# A minibinder against a Vibrio helicase

Our target is a superfamily II DNA and RNA helicase from Vibrio, possibly a single domain of it.

Target sequence: MHFNTTYDSTPANLAHHLMSDNSFSLLAKASAAPKWVLFTAQTELPERDYFVKHHVECEKVVQLKPSNQHNEMEVVIRALTNGNASAVVASDNFDANAKAQLLSLAERSNCCLIFTGTTKALLH

Starting binder: MSERERLIERIWKILKKAGIPDGVSKEDIRKQLEKQAARIKSNDLLRMMLEDFKFLGDVEGEEDEQ

Backbone model:
Amino acid sequence: MHFNTTYDSTPANLAHHLMSDNSFSLLAKASAAPKWVLFTAQTELPERDYFVKHHVECEKVVQLKPSNQHNEMEVVIRALTNGNASAVVASDNFDANAKAQLLSLAERSNCCLIFTGTTKALLH
Amino acid sequence: MSERERLIERIWKILKKAGIPDGVSKEDIRKQLEKQAARIKSNDLLRMMLEDFKFLGDVEGEEDEQ
Repeated sequence: MHFNTTYDSTPANLAHHLMSDNSFSLLAKASAAPKWVLFTAQTELPERDYFVKHHVECEKVVQLKPSNQHNEMEVVIRALTNGNASAVVASDNFDANAKAQLLSLAERSNCCLIFTGTTKALLH
Repeated sequence: MSERERLIERIWKILKKAGIPDGVSKEDIRKQLEKQAARIKSNDLLRMMLEDFKFLGDVEGEEDEQ
């Protein structure tokens, strides 16, 4: 007998903190490596309860402060290539061509890249 | 102190100003930094980590100017 346990509850309209359950599962896998999970300054850091629910190691999660010298794309490129992060969470404020380039870089770097919206994006 | 220890301390100074999840202390992040640094065999990787954290979210990077 099967429980009704489909986990397809992550629609495109993000209901909480603009991240899906699938994104948290990817972060959990990434956080098992001895590397950082980095959120850019342009993202909103989820509540601990969501990290704990999805088994993300919270002690590896760091949200960066805004850079005075580098835009978010430059920050993401460096974070993906530095070898010190297993996951990077960035805002969704990139055009499709930029996202494709960043996702290709993440794959080549063995680093998980996740794009997330913000409450500020909802207000625009 | 060794170069390795100096690099770890400089990275920590940047990380203690970073955002962290609720219920995680700054000391928890320090312990994580030391754990990850123990897995890094080369000071070149620590130098890259320092430069990357300076690049990614620098609010106090002047101390690393020569």

Nothing here has been tested at the bench: the structures and all effects on binding are a model's predictions.

## The loop after helix 1, and helix 3

Our first mutant is P21W, and its predicted binding is far weaker than that of the starting design, our baseline. The binder's P21 sits in the loop after helix 1, against a hydrophobic patch formed by target L45, F51, C58 and V61. With tryptophan there, the model cannot settle on a binding mode. The change adds bulk and removes proline's restraint on the backbone, and either could matter.

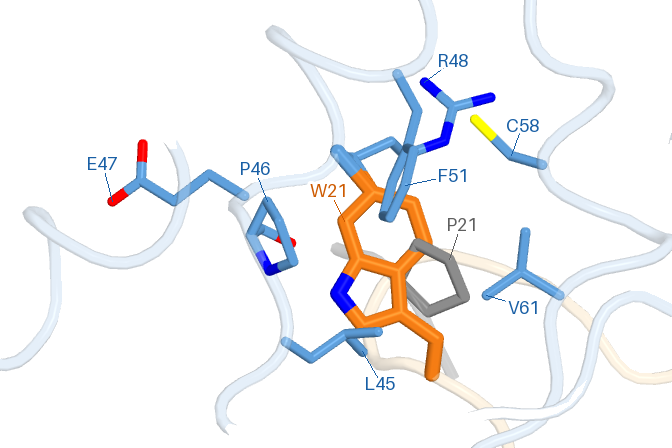
P21W near target L45, F51, C58 and V61, with the old side chain in gray, the new one in orange and target residues in blue. Only one of the repeated predictions is pictured each time, with dashes for its possible hydrogen bonds; the text counts only contacts that most of the models share.

Over in helix 3, M49Y underperforms by a wide margin in silico. The methionine rests against target N84, and tyrosine keeps that contact while reaching target W36. Elsewhere, though, the hydrogen bond from the backbone of binder K17 to target K65 disappears, binder I29 leaves target W36, and binder Q36 loses its packing on target K35. Perhaps the more polar, less pliable tyrosine unsettles the surrounding fit.

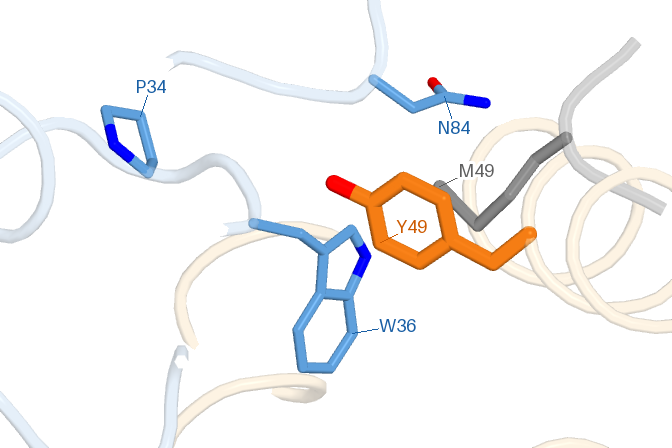
M49Y with target P34, W36 and N84.

Back in the loop, A18D brings a large predicted loss. Alanine only grazes target V62, Q63 and K65. Aspartate forms a salt bridge with that lysine, and binder D58 picks up target S67 and N68. But binder K17 loses its hydrogen bond, binder L15 comes off target V62, and binder P21 comes off target F51. The new charge pair seems to come at the expense of hydrophobic packing.

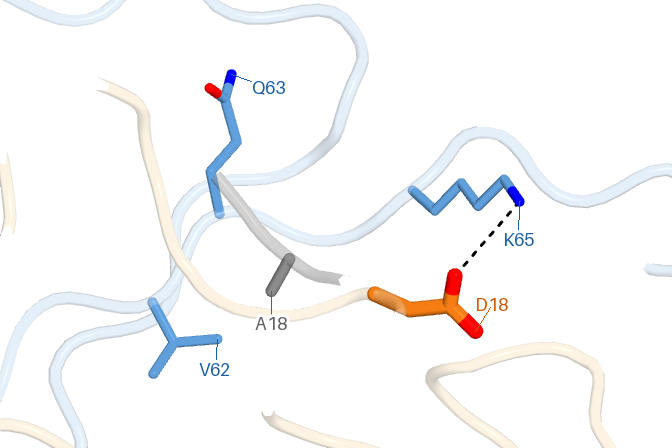
A18D beside target V62, Q63 and K65.

P21T is strongly disfavored by the calculation. Threonine is close to proline in size, yet no reliable complex emerges, so bulk alone cannot account for this position's sensitivity. It puts a hydroxyl by a nonpolar patch and, like tryptophan, frees the backbone.

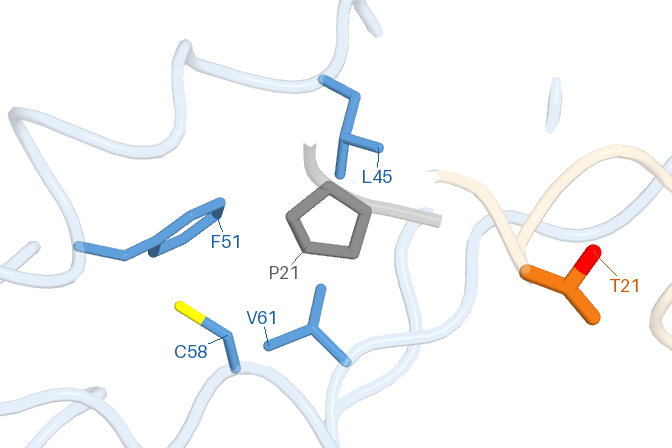
P21T laid onto the baseline's pose, with target L45, F51, C58 and V61.

With P21F, predicted binding is weaker. Phenylalanine keeps all of proline's partners and adds target R48, while binder D58 meets target S67. However, binder V24, I29 and F55 lose their hold on target C58, E59 and E74, respectively. Taking these replacements together, we can infer that the patch suits a compact, nonpolar ring that also shapes the loop.

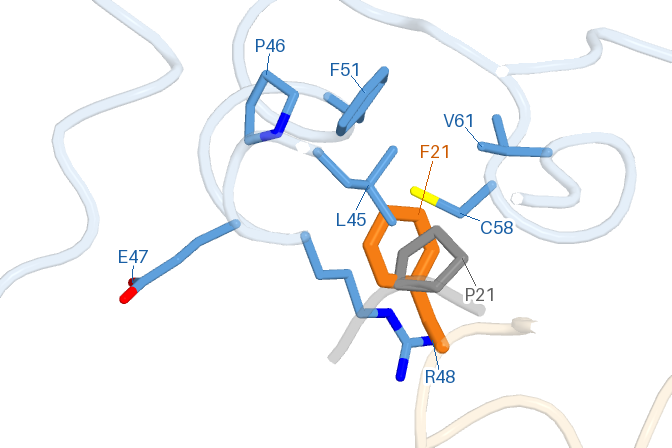
P21F among target L45, R48, F51, C58 and V61.

M49Q gives a large predicted loss. Glutamine is about as long as methionine and might seem a natural partner for target N84, but the model finds no convincing placement for the binder. Since tyrosine also adds a polar group, methionine's flexible, nonpolar character may be what counts here.

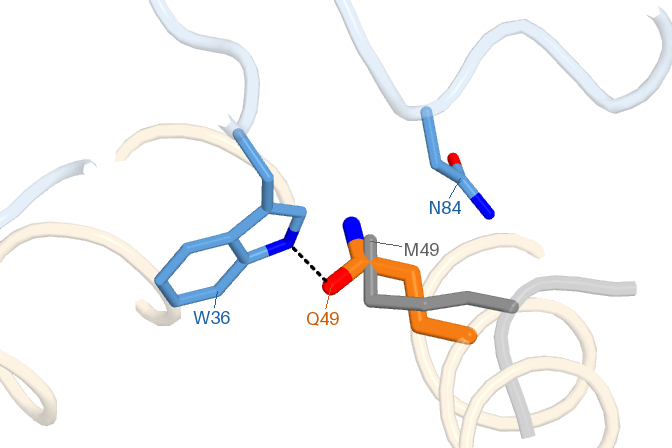
M49Q near target W36 and N84.

Further along helix 3, F55L also falls far behind the baseline in silico. Phenylalanine lies against target H70, E74 and R78, and with leucine the docking becomes uncertain. Hydrophobicity alone is apparently insufficient: a flat aromatic face probably suits the histidine ring and the arginine better.

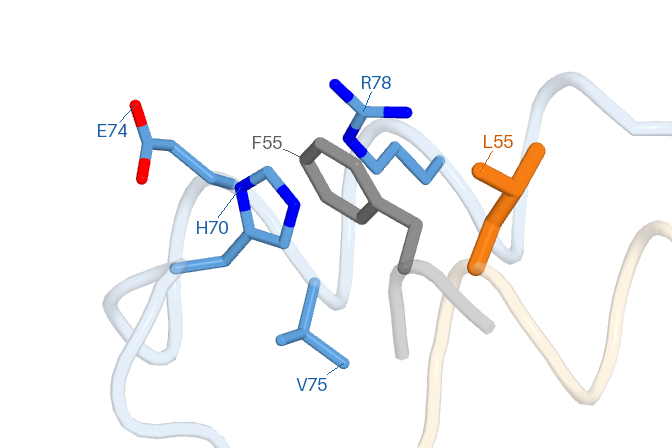
F55L with target H70, E74, V75 and R78.

Now we try D22S in the loop, and predicted binding is stronger. Aspartate hardly engages target R48, whereas with serine the two backbones share a hydrogen bond. Binder V24 also settles against that arginine, and binder D58 against target S67, although binder K17 loses its hydrogen bond and binder P21 leaves target C58. Removing a negative charge near target E47 plausibly lets the loop move closer. We carry D22S forward as the baseline.

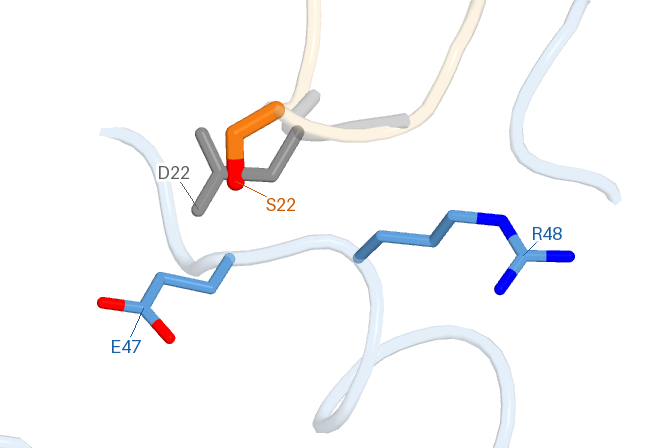
D22S next to target E47 and R48.

## Helix 2 and the surface around target W36

R39H leaves predicted binding essentially unchanged. Arginine and histidine both lean on target P34, which suggests that this contact does not depend on a full positive charge. The baseline keeps R39.

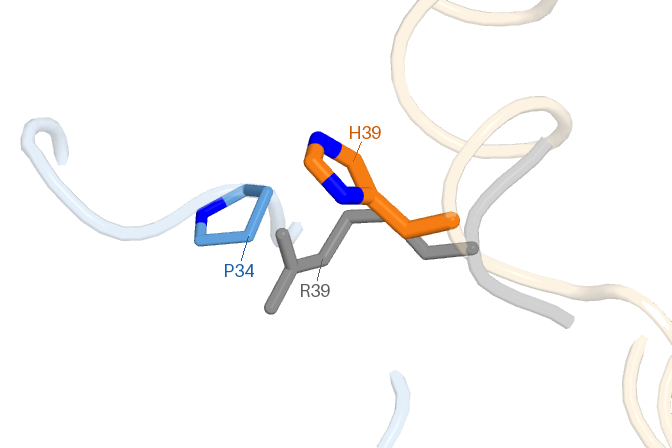
R39H against target P34.

The calculation heavily disfavors L33R. The leucine packs against target W36, a ring also contacted by binder L15, I29, Q32, Q36 and F53. With arginine, we get no trustworthy complex, probably because a charge is costly inside this largely hydrophobic cluster.

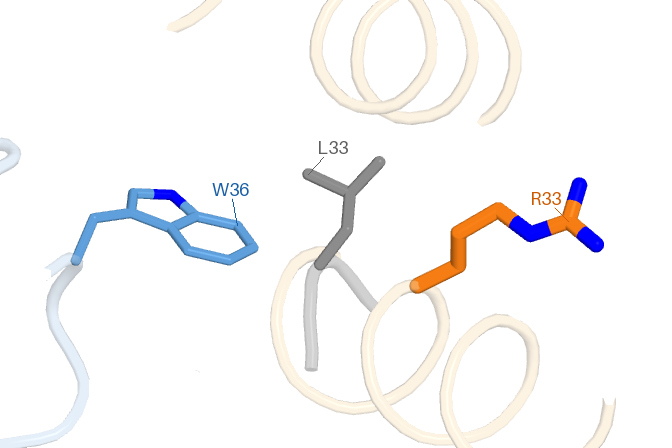
L33R laid onto the baseline's pose, beside target W36.

## The loop along target Q63 and E47

G19W performs about as well as the baseline in silico. Glycine makes a backbone-to-backbone hydrogen bond with target Q63. Tryptophan preserves it and spreads over target A41, Q63, K65 and P66. Binder K17 regains its hydrogen bond, while binder D58 loses target S67. There is evidently room for a large ring, but the contacts do not explain why it brings no benefit. We keep the glycine.

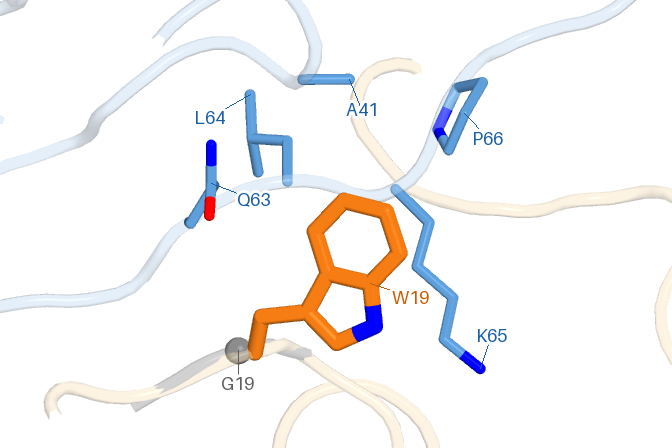
G19W with target A41, Q63, L64, K65 and P66.

S22R delivers a predicted gain. The backbone hydrogen bond to target R48 survives, and the longer side chain now packs against target E47 and forms a salt bridge with it. Reaching that glutamate probably helps, though this mutant cannot separate the packing from the charge. R22 enters the baseline.

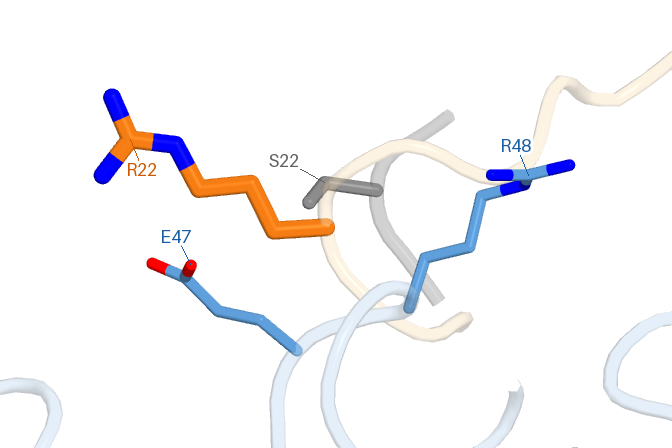
S22R alongside target E47 and R48.

## Where helices 2 and 3 meet the target

Q36H underperforms in silico. In helix 2, the binder's glutamine packs on target P34, K35 and W36, hydrogen bonding to both the K35 backbone and W36. Histidine retains the packing on K35 and bonds to the P34 backbone instead, giving up the tryptophan altogether. The shorter, stiffer side chain seems unable to reproduce the amide's geometry.

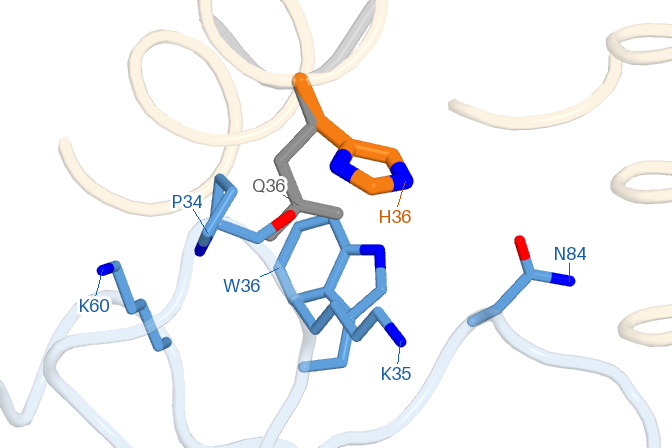
Q36H near target P34, K35, W36, K60 and N84.

G57M, at the end of helix 3, is favored by the calculation. Glycine only skims target K65, P66 and S67, while methionine packs against target L64 and K65. Next door, binder D58 gains a hydrogen bond to target Q69, though binder L15 loses target V62. Methionine probably fills unused space, and it is also a better helix former than glycine. The baseline now carries both R22 and M57.

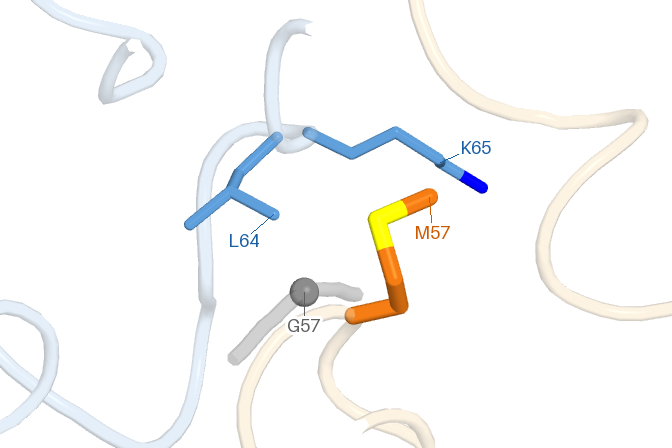
G57M against target L64 and K65.

For L33D, predicted binding is much weaker. Aspartate replaces leucine's nonpolar contact with target W36 by a short, charged group, and the model cannot place the binder with any certainty. Charges of both signs fare badly here, which points to a need for hydrophobic packing.

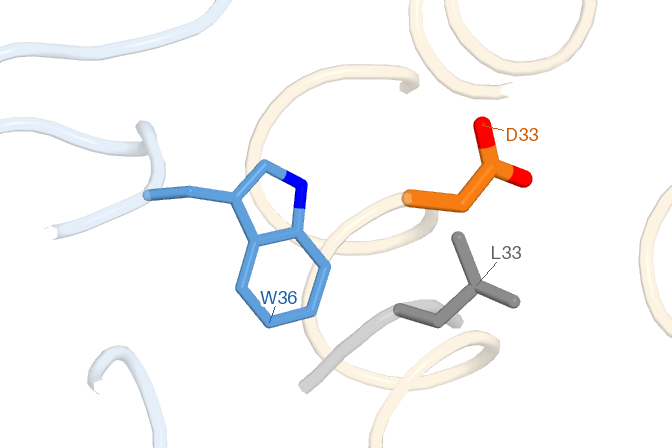
L33D laid onto the baseline's pose, next to target W36.

## The loop at target E47 and R48

R22Q makes no appreciable difference to predicted binding. Like arginine, glutamine packs on target E47 and keeps the backbone hydrogen bond to target R48. The salt bridge we saw earlier is absent from the current baseline's model, and a neutral residue does as well, so reach probably matters more than positive charge. R22 stays.

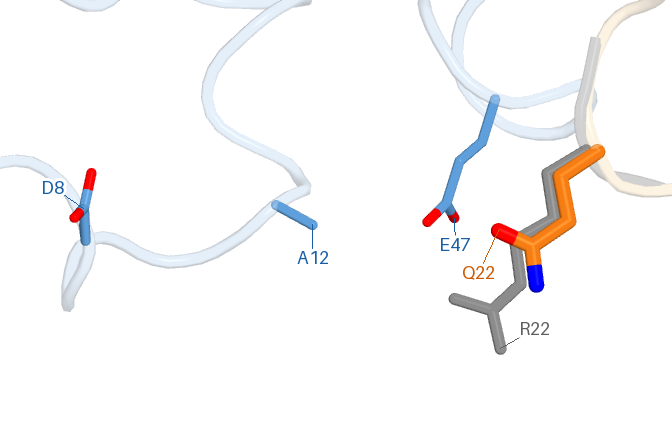
R22Q with target D8, A12 and E47.

## What this target wants from a binder

The best design overall is D22R/G57M, with position 22 reached by way of serine. It far outperforms the starting binder in silico, and its interface is modelled with confidence.

Final binder: MSERERLIERIWKILKKAGIPRGVSKEDIRKQLEKQAARIKSNDLLRMMLEDFKFLMDVEGEEDEQ

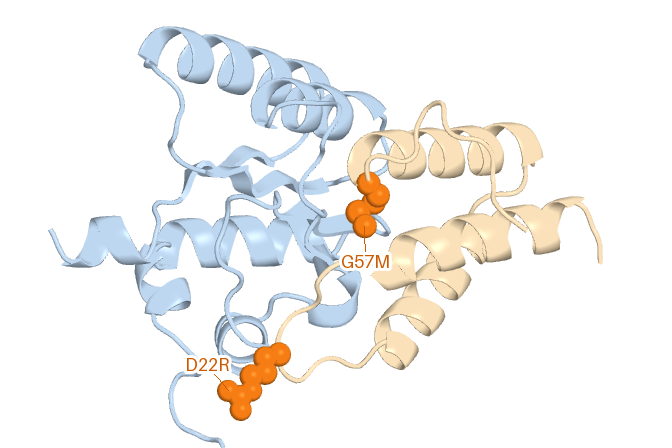
The whole final complex, with the target in pale blue, the binder in pale orange and the side chains that differ from the start as orange spheres.

The predictions favor a binder that surrounds target W36, with a hydrophobic residue at binder position 33 and a glutamine at 36 to supply hydrogen bonds. In the loop, they favor proline at 21 against target L45, F51 and V61, followed at 22 by a long polar side chain, arginine or glutamine, that reaches target E47 while the backbone bonds to target R48.

Along helix 3, they favor methionine at 49, an aromatic ring at 55 against target H70 and R78, and methionine at 57 against target L64 and K65. Binder D52, with its salt bridge to target R78, and binder L56, with its hydrophobic packing, also contribute to the modelled interface, although neither is varied here. Binder positions 19 and 39 tolerate the replacements we tried.

The calculation argues against a charge at binder position 33, aspartate at 18 or 22, histidine at 36, more polar residues at 49, leucine at 55 and replacing the proline at 21. Extra contacts alone do not ensure a predicted gain, so always ask what a change costs the rest of the interface.